# Antibody design against General stress protein 14 from Bacillales

Target sequence: MKTLVIVTHPNMDLSRVNKAWVDELQKQGDITVHELFKAYPDENIDVSREQQLVEAHDRIIFQFPLFWYSTPALLKRWFDSVLQYGWAFGPEGTKTAGKEIGVAVSTYGSEASYQPSGSNRFTLQEILRPIEATAHFISASYLPHFSLSDVSNLTDERLVQSRKDYIRYIKNEKQIVNA

Starting antibody Fv, with heavy (HC) and light (LC) chains each numbered sequentially: VH: QVQLVQSGAEVKKPGASVKVSCKASGYTSTTYYISWVRQAPGQGLEWMGVINQHGQTKYAQKLQGRVTMTTDTSTSTAYMELRSLRSDDTAVYYCARNRSGAMDVWGQGTTVTVSS VL: DIQMTQSPSSLSASVGDRVTITCRASEDISKYLSWYQQKPGKAPKLLIYAADTLETGVPSRFSGSGSGTDFTLTISSLQPEDFATYYCQQSLFRITFGQGTKLEIK

A model of the two together, with the target as the first chain:
């Protein structure tokens, strides 16, 4: 199982969670970490390069902070430009077929706020439906998401545990199933 | 030039299966996609699915579960198997090369008749 | 599935006439539409792909236009060999064909 983690954070030096997650991934010799803002500081995505990276891996994890109930803008641009007809979809678009897609998302909102009665009204699963729909449209499978909420009130203990849990998630070890 | 040559006509009873072959010639070692399309007597065209030389498939929703497409790269031959045949499966079955979302080279067609 | 509706289902025309055939998709398919010609007893022949791109070897009297949901095949001056059935086909999501348009000699 070859895993690619596409990380999108506009300012990694200010991200406690996303930086810690990347640091933990890089200790694993078998995980490819690709930071979009580092690769594309001018935000001009090399589509051929990105497609080659995706083709070389079986599992693609999109790691990002939740911005206004969605991805950072550069990741949206990546979806719009990389997932092309005849590559990802259409009758000849088989290059993502059979791959697994997952999401690792950090949020300022607490877990309780992502509920019908919470200030964010919707669950994280519901908020991430556009990515789930994308995975199915390109003939990939969608994994349960991984998350860490309430990052403004994050303790060192929760962060350490999250680093361990993320590696379990990435390696497909006994995932938490939300049936 | 690329040519697609299909196996001959078949007569089957309801409940049986049929497997039609499509041999490609004139192909090089490049990736290619073969669609299967059927046409019932007096009717229009119905796409059944597509397969590439690596065995990756996409099937029409209506036929999911009844159709299996395979390929044998050593003989440059694609196969379409339709199971649990019904009388309304009577049709001419075509294979065709997919390119740029379209089918630019077609086989001669294989008539499959399903009757009791 | 994406439904493709052709209009008209049949028409009669004379050699030299300009003919248009329309195809409507049940949802936005961008430019992912193709046109085929089929004569009795023969396999279909690709005319146009990507809505407006003429296939190699197809006469320039054939043209395609449209995007989104509404598409048109035009034959600028009919020839005797153009009397056939014409099909549109979408390739955004799976493949579906229109019901066909039979073009007959008047």

All structures and binding effects described here were computed, and none was measured.

## 1. HC G101F and LC S91W

The first candidate carried HC G101F and LC S91W. In the starting design, the backbone of HC G101 hydrogen-bonded to target E92, while LC S91 hydrogen-bonded to target Y85 and rested against P91.

The pair was expected to weaken the complex greatly, and no reliable binding pose emerged. Aromatic rings probably crowded these close-fitting sites, though either change could have been responsible.

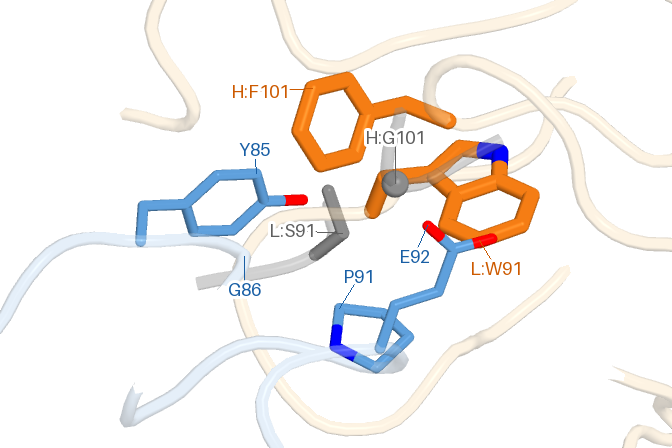
HC G101F and LC S91W near target Y85, G86, P91 and E92, with old side chains gray, new ones orange and target residues blue. These views use one predicted model apiece and draw its polar contacts as dashes; the text goes by what most predictions agree on, which may be fewer bonds.

## 2. HC Y33N and HC G101N

HC Y33N replaced a tyrosine that lay against target E92 and T94 and hydrogen-bonded to the E92 backbone. HC G101N altered the glycine that also held E92.

When these changes were modeled, the complex was severely destabilized and had no dependable pose. Losing the ring, or adding a side chain at the glycine, may have disrupted the pocket around E92. The starting design remained the running best.

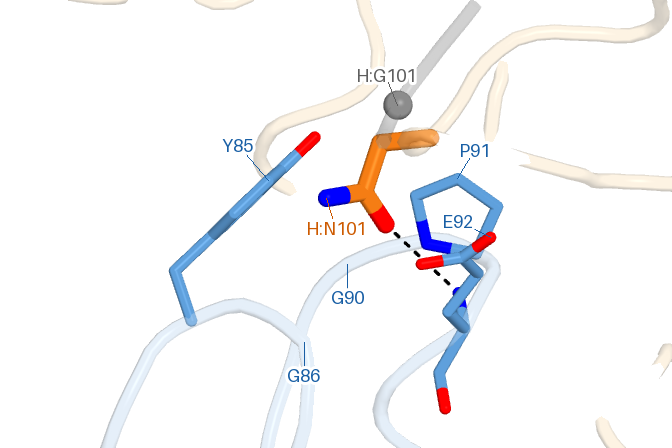
HC G101N beside target Y85, G86, G90, P91 and E92.

## 3. LC Y32P and LC L92M

This candidate combined LC Y32P in CDR-L1 with LC L92M in CDR-L3. The tyrosine had packed against target Y85, and the leucine against target F89 and F137.

The prediction was a large loss of binding, with no convincing pose. Methionine preserves hydrophobic character, so suspicion fell more on proline, which removes the aromatic ring and constrains the backbone.

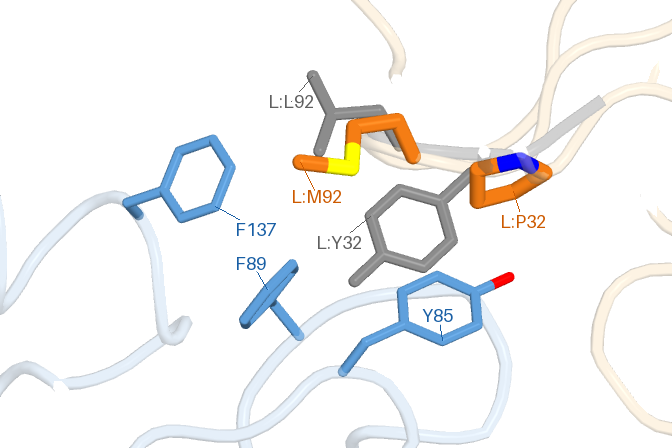
LC Y32P and L92M with target Y85, F89 and F137.

## 4. HC N52H and LC Y32P

HC N52H changed a CDR-H2 residue that only grazed target T94. It came with LC Y32P, again replacing the tyrosine next to target Y85.

This combination was expected to bind far more weakly, and it could not be placed reliably. The repeated result made the proline a likelier culprit and left the histidine's own effect unknown.

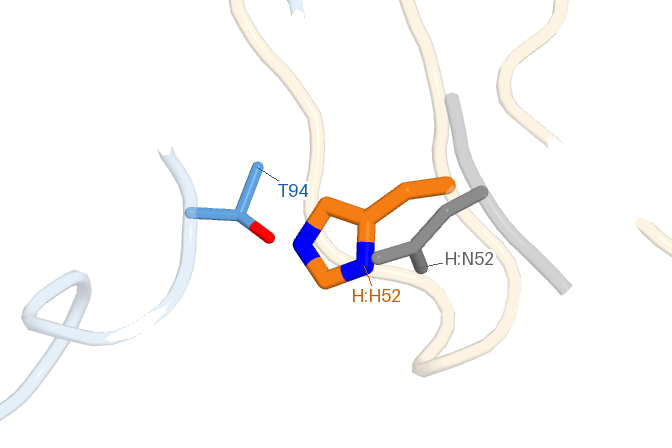
HC N52H near target T94, overlaid on the earlier design's pose.

## 5. HC N98Y and LC S91R

HC N98Y replaced a CDR-H3 asparagine that hydrogen-bonded to and lay against target E92. LC S91R replaced the serine beside target Y85 and P91.

In the model, the complex was strongly destabilized and its arrangement became uncertain. Although arginine might attract the nearby glutamate, both changes added bulk where there was probably little room. The starting design was retained.

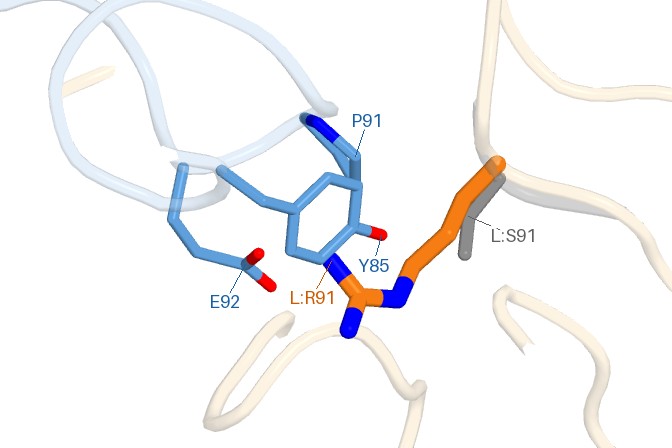
LC S91R near target Y85, P91 and E92, overlaid on the earlier design's pose.

## 6. HC N52D and LC F93R

HC N52D put a negative charge at the position skimming target T94. LC F93R put a positive charge in place of a ring that contacted target F137.

The predicted result was a gain in binding, and this candidate became the running best. HC D52 formed a salt bridge with target K95, and hydrogen-bonded to and packed against T94. LC R93 still leaned on target F137.

Elsewhere, the HC S100 backbone engaged target E92 and the LC L92 backbone engaged target G90, while HC Q56 gave up its hydrogen bonds to T94. The new charge pairing was a plausible contributor, but the changes were not tested apart.

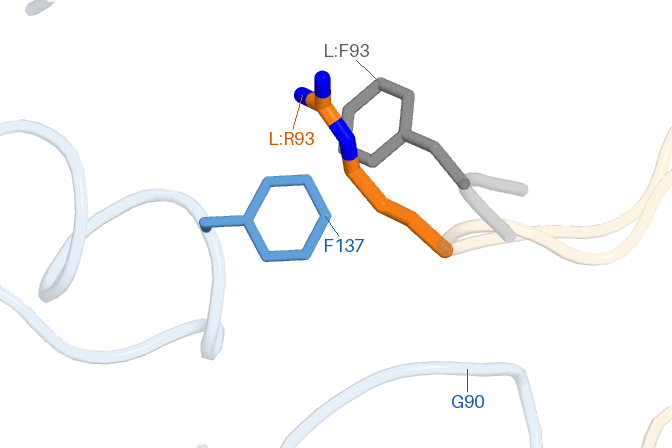
LC F93R beside target G90 and F137.

## 7. HC Q56N and LC I95V

HC Q56N and LC I95V each shortened a side chain by one carbon. The glutamine had by then been hydrogen-bonding to the backbone of target A97, and the isoleucine sat against target P91.

Together they were expected to strengthen the complex, and both were carried forward. HC N56 traded the hydrogen bond for packing against target T94, and LC V95 kept the P91 contact. Shorter side chains may have fitted more comfortably, though the contacts offered no clear explanation.

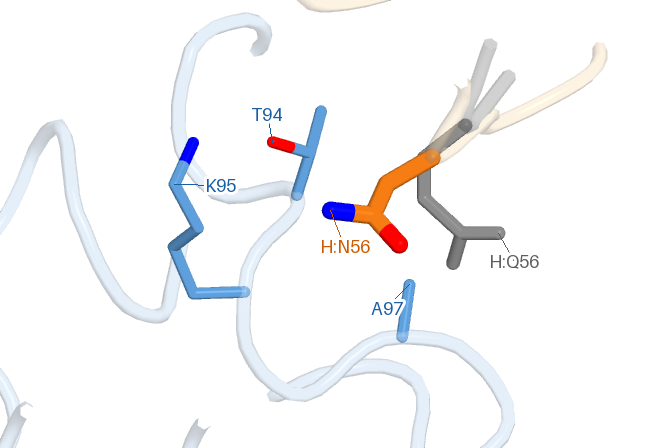
HC Q56N with target T94, K95 and A97.

## 8. HC Y33A and LC Y32I

HC Y33A and LC Y32I replaced a tyrosine on each chain. In the running best, HC Y33 lay against target E92 and hydrogen-bonded to K95, while LC Y32 contacted target Y85.

When modeled, the complex was greatly destabilized, leaving no trustworthy pose. Neither alanine nor isoleucine offers a flat ring or a hydroxyl, so the target probably lost supporting surfaces on both chains.

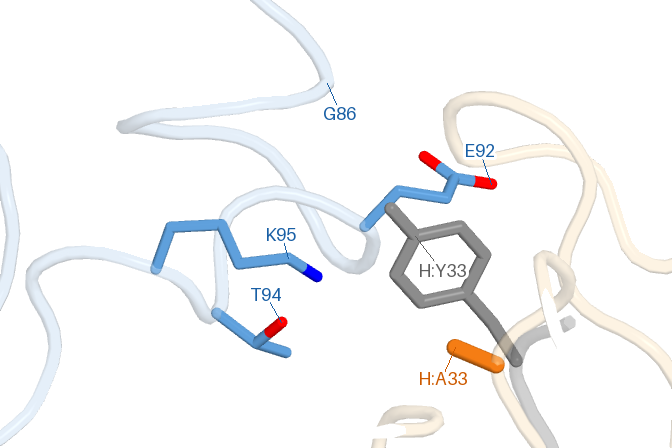
HC Y33A near target G86, E92, T94 and K95, overlaid on the earlier design's pose.

## 9. LC S91G and LC R94F

LC S91G removed a side chain that hydrogen-bonded to target Y85 and touched P91. LC R94F changed a residue that merely brushed target S139.

The prediction was a gain, making this the new running best. LC G91 kept the backbone hydrogen bond to Y85, and LC F94 remained peripheral. LC R93 now hydrogen-bonded to the backbones of target H136 and F137, and HC K58 packed against target A97, although HC N98 lost its hydrogen bond to E92.

The benefit may have been indirect, with CDR-L3 settling so that R93 could reach the target helix.

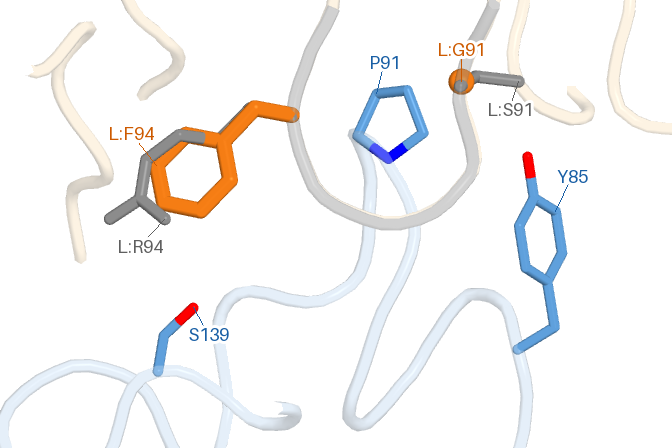
LC S91G and R94F with target Y85, P91 and S139.

## 10. HC N56Q and LC R93F

HC N56Q and LC R93F restored two starting residues. The asparagine had rested on target T94, and the arginine had bonded to the backbones of target H136 and F137.

The reversal was expected to weaken the complex greatly and was discarded. HC Q56 reached the target A97 backbone again. LC F93 still touched F137, but its ring could not donate hydrogen bonds. That probably contributed, along with HC K58 losing its contacts with target G93 and A97, and HC S100 losing its bond to E92.

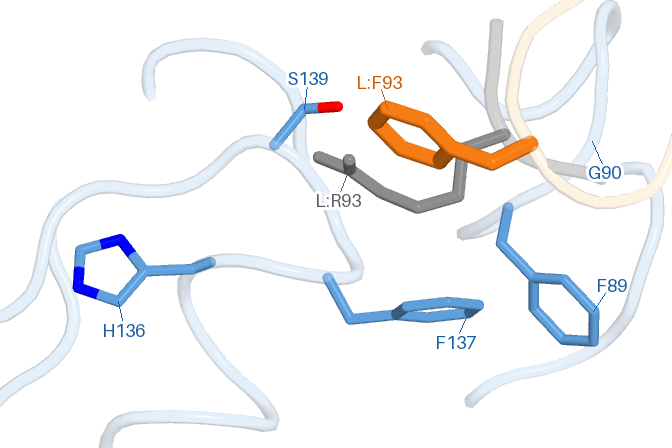
LC R93F among target F89, G90, H136, F137 and S139.

## 11. LC R93N and LC F94L

LC R93N shortened and neutralized the residue holding target H136 and F137. LC F94L replaced the ring at the fringe of target S139.

Modeled stability was essentially unaffected, so the running best stayed. LC N93 packed against target F89 and F137 and hydrogen-bonded to the G90 and F137 backbones, while LC L94 made no lasting contact. This suggested that a neutral hydrogen-bond donor could stand in for arginine, and that position 94 did not need a ring.

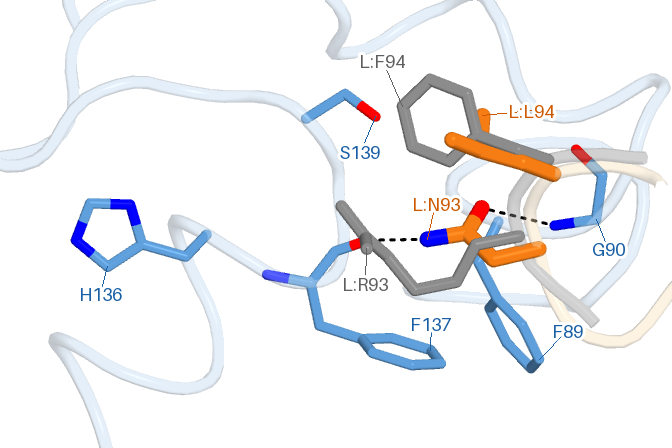
LC R93N and F94L with target F89, G90, H136, F137 and S139.

## 12. LC G91D and LC L92S

LC G91D and LC L92S altered neighbors whose backbones bonded to target Y85 and G90, respectively. The leucine also packed against target F137.

The prediction was a severe loss, with no well-defined pose. Aspartate may have crowded the site or been repelled by target E92, while serine withdrew hydrophobic surface from F137.

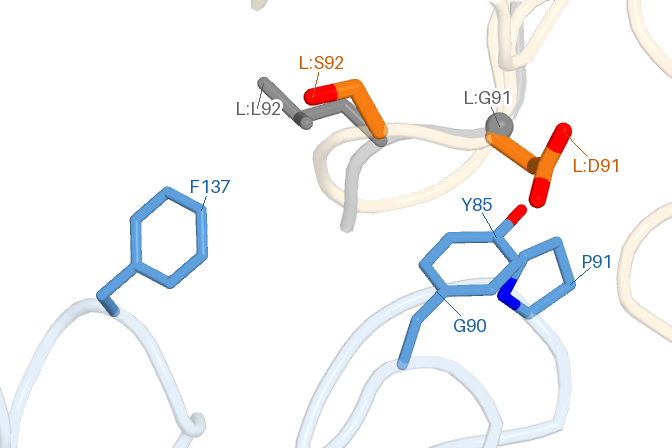
LC G91D and L92S near target Y85, G90, P91 and F137, overlaid on the earlier design's pose.

## 13. HC Q53E and HC H54L

HC Q53E and HC H54L changed two CDR-H2 residues that made only glancing contact with target K95.

They were expected to leave binding about the same and were not kept. HC E53 formed a salt bridge with K95, and HC L54 packed against it. Because HC D52 already paired with that lysine, another acid may have had little to add.

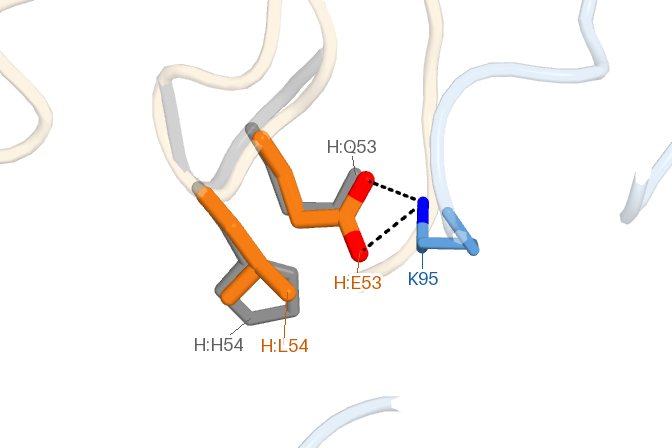
HC Q53E and H54L beside target K95.

## 14. HC D52N and LC Y32Q

HC D52N neutralized the aspartate that engaged target T94 and K95. LC Y32Q replaced the ring against target Y85 with a flexible amide.

When these were modeled, the complex was markedly destabilized. HC N52 kept a hydrogen bond to T94 but lost the salt bridge, and HC N56 no longer packed against T94. LC Q32 both touched and hydrogen-bonded to Y85. The missing charge was a likely cause, although losing the ring could also have mattered.

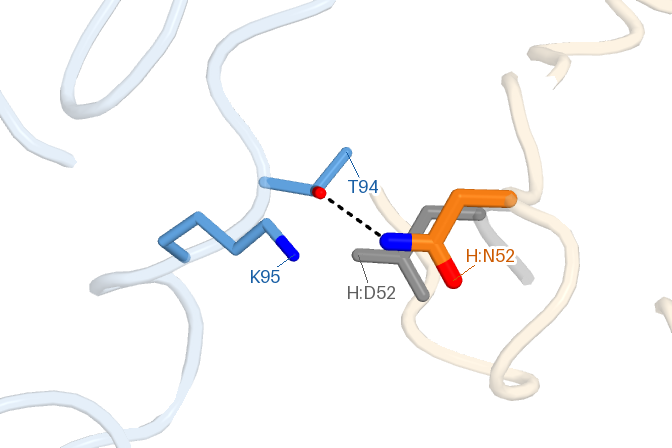
HC D52N with target T94 and K95.

## 15. HC V50I and HC D52T

HC V50I enlarged a residue in faint contact with target P91 and T94. HC D52T replaced the partner of target T94 and K95.

The predicted outcome was a loss, and the running best stood. HC I50 packed against P91, while HC T52 rested on T94 without a hydrogen bond or salt bridge. The added packing apparently did not compensate for those polar interactions.

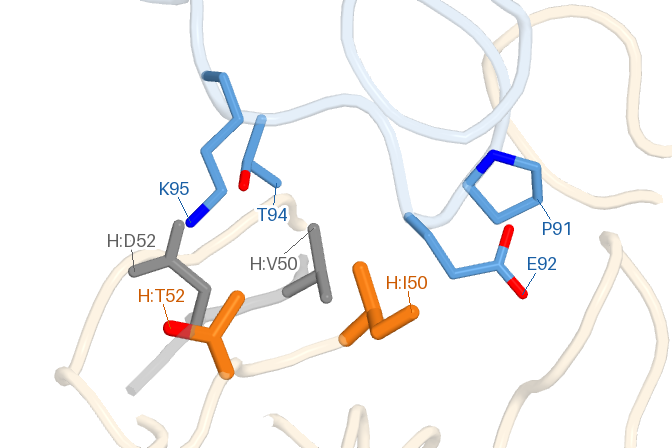
HC V50I and D52T with target P91, E92, T94 and K95.

## 16. HC D52N and LC R93K

HC D52N again neutralized the acid facing target K95. LC R93K exchanged the basic residue that bonded to target H136 and F137 and packed against the latter.

The pair was expected to weaken the complex substantially. HC N52 scarcely reached T94 or K95. LC K93 kept the backbone hydrogen bonds but lost the packing. Every candidate that removed HC D52 had fared worse, suggesting that its charge mattered, though each carried another change as well.

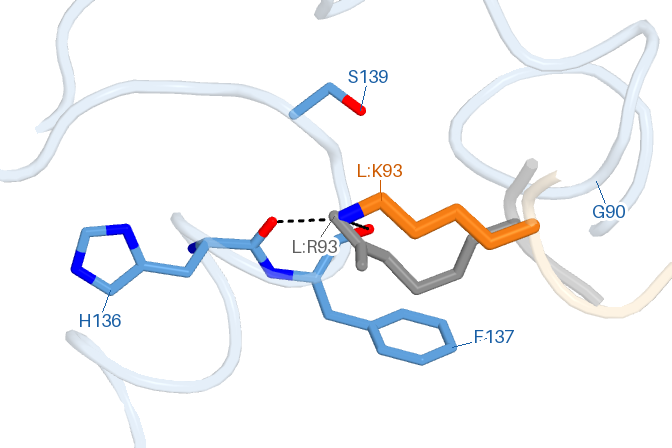
LC R93K near target G90, H136, F137 and S139.

## 17. LC Y32F and LC L92F

LC Y32F removed the hydroxyl from the ring against target Y85. LC L92F enlarged the residue contacting target G90 and F137.

In the model, the complex was destabilized, and neither change was kept. LC F32 still met Y85, and LC F92 kept its contacts while adding target F89. However, LC R93 lost its hydrogen bond to the F137 backbone, perhaps because the larger neighbor displaced it.

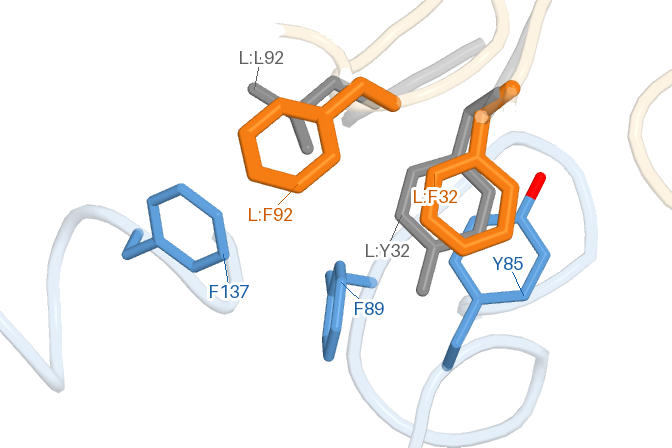
LC Y32F and L92F with target Y85, F89 and F137.

## The final design and what the predictions favor

Candidate 9 was the overall best, carrying HC N52D and Q56N with LC S91G, F93R, R94F and I95V. It was predicted to bind far better than the starting design, with a confidently modeled interface.

Final sequence: VH: QVQLVQSGAEVKKPGASVKVSCKASGYTSTTYYISWVRQAPGQGLEWMGVIDQHGNTKYAQKLQGRVTMTTDTSTSTAYMELRSLRSDDTAVYYCARNRSGAMDVWGQGTTVTVSS VL: DIQMTQSPSSLSASVGDRVTITCRASEDISKYLSWYQQKPGKAPKLLIYAADTLETGVPSRFSGSGSGTDFTLTISSLQPEDFATYYCQQGLRFVTFGQGTKLEIK

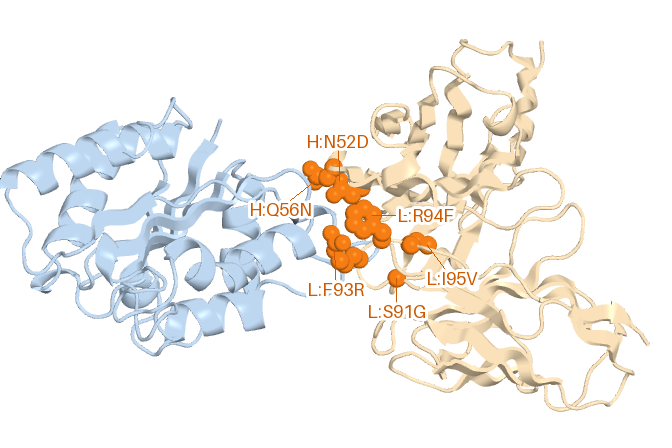
The whole final complex, with the target pale blue, the binder pale orange and side chains that differ from the start as orange spheres.

The predictions favored a close fit around the target loop from Y85 to G93. Target E92 was held by the backbone of HC R99, S100 and G101, with HC Y33 and N98 alongside. HC K58 bonded to the G90 and G93 backbones. On the light chain, they favored tyrosine at 32 and glycine at 91 against Y85, leucine at 92 against F137, and a small hydrophobic residue at 95 against P91.

At the flanking helices, the models favored aspartate at HC 52 for target T94 and K95, with a short amide at HC 56. LC 93 suited a residue that both packed against F137 and donated hydrogen bonds to the target backbone, as arginine and asparagine did.

The predictions disfavored adding a side chain at HC 101, bulk or charge at LC 91, replacing HC Y33 or LC Y32, and neutralizing HC D52. Extra contacts with K95 from HC 53 and 54 brought no predicted benefit. Because all changes came in pairs, these preferences remained inferences about individual positions.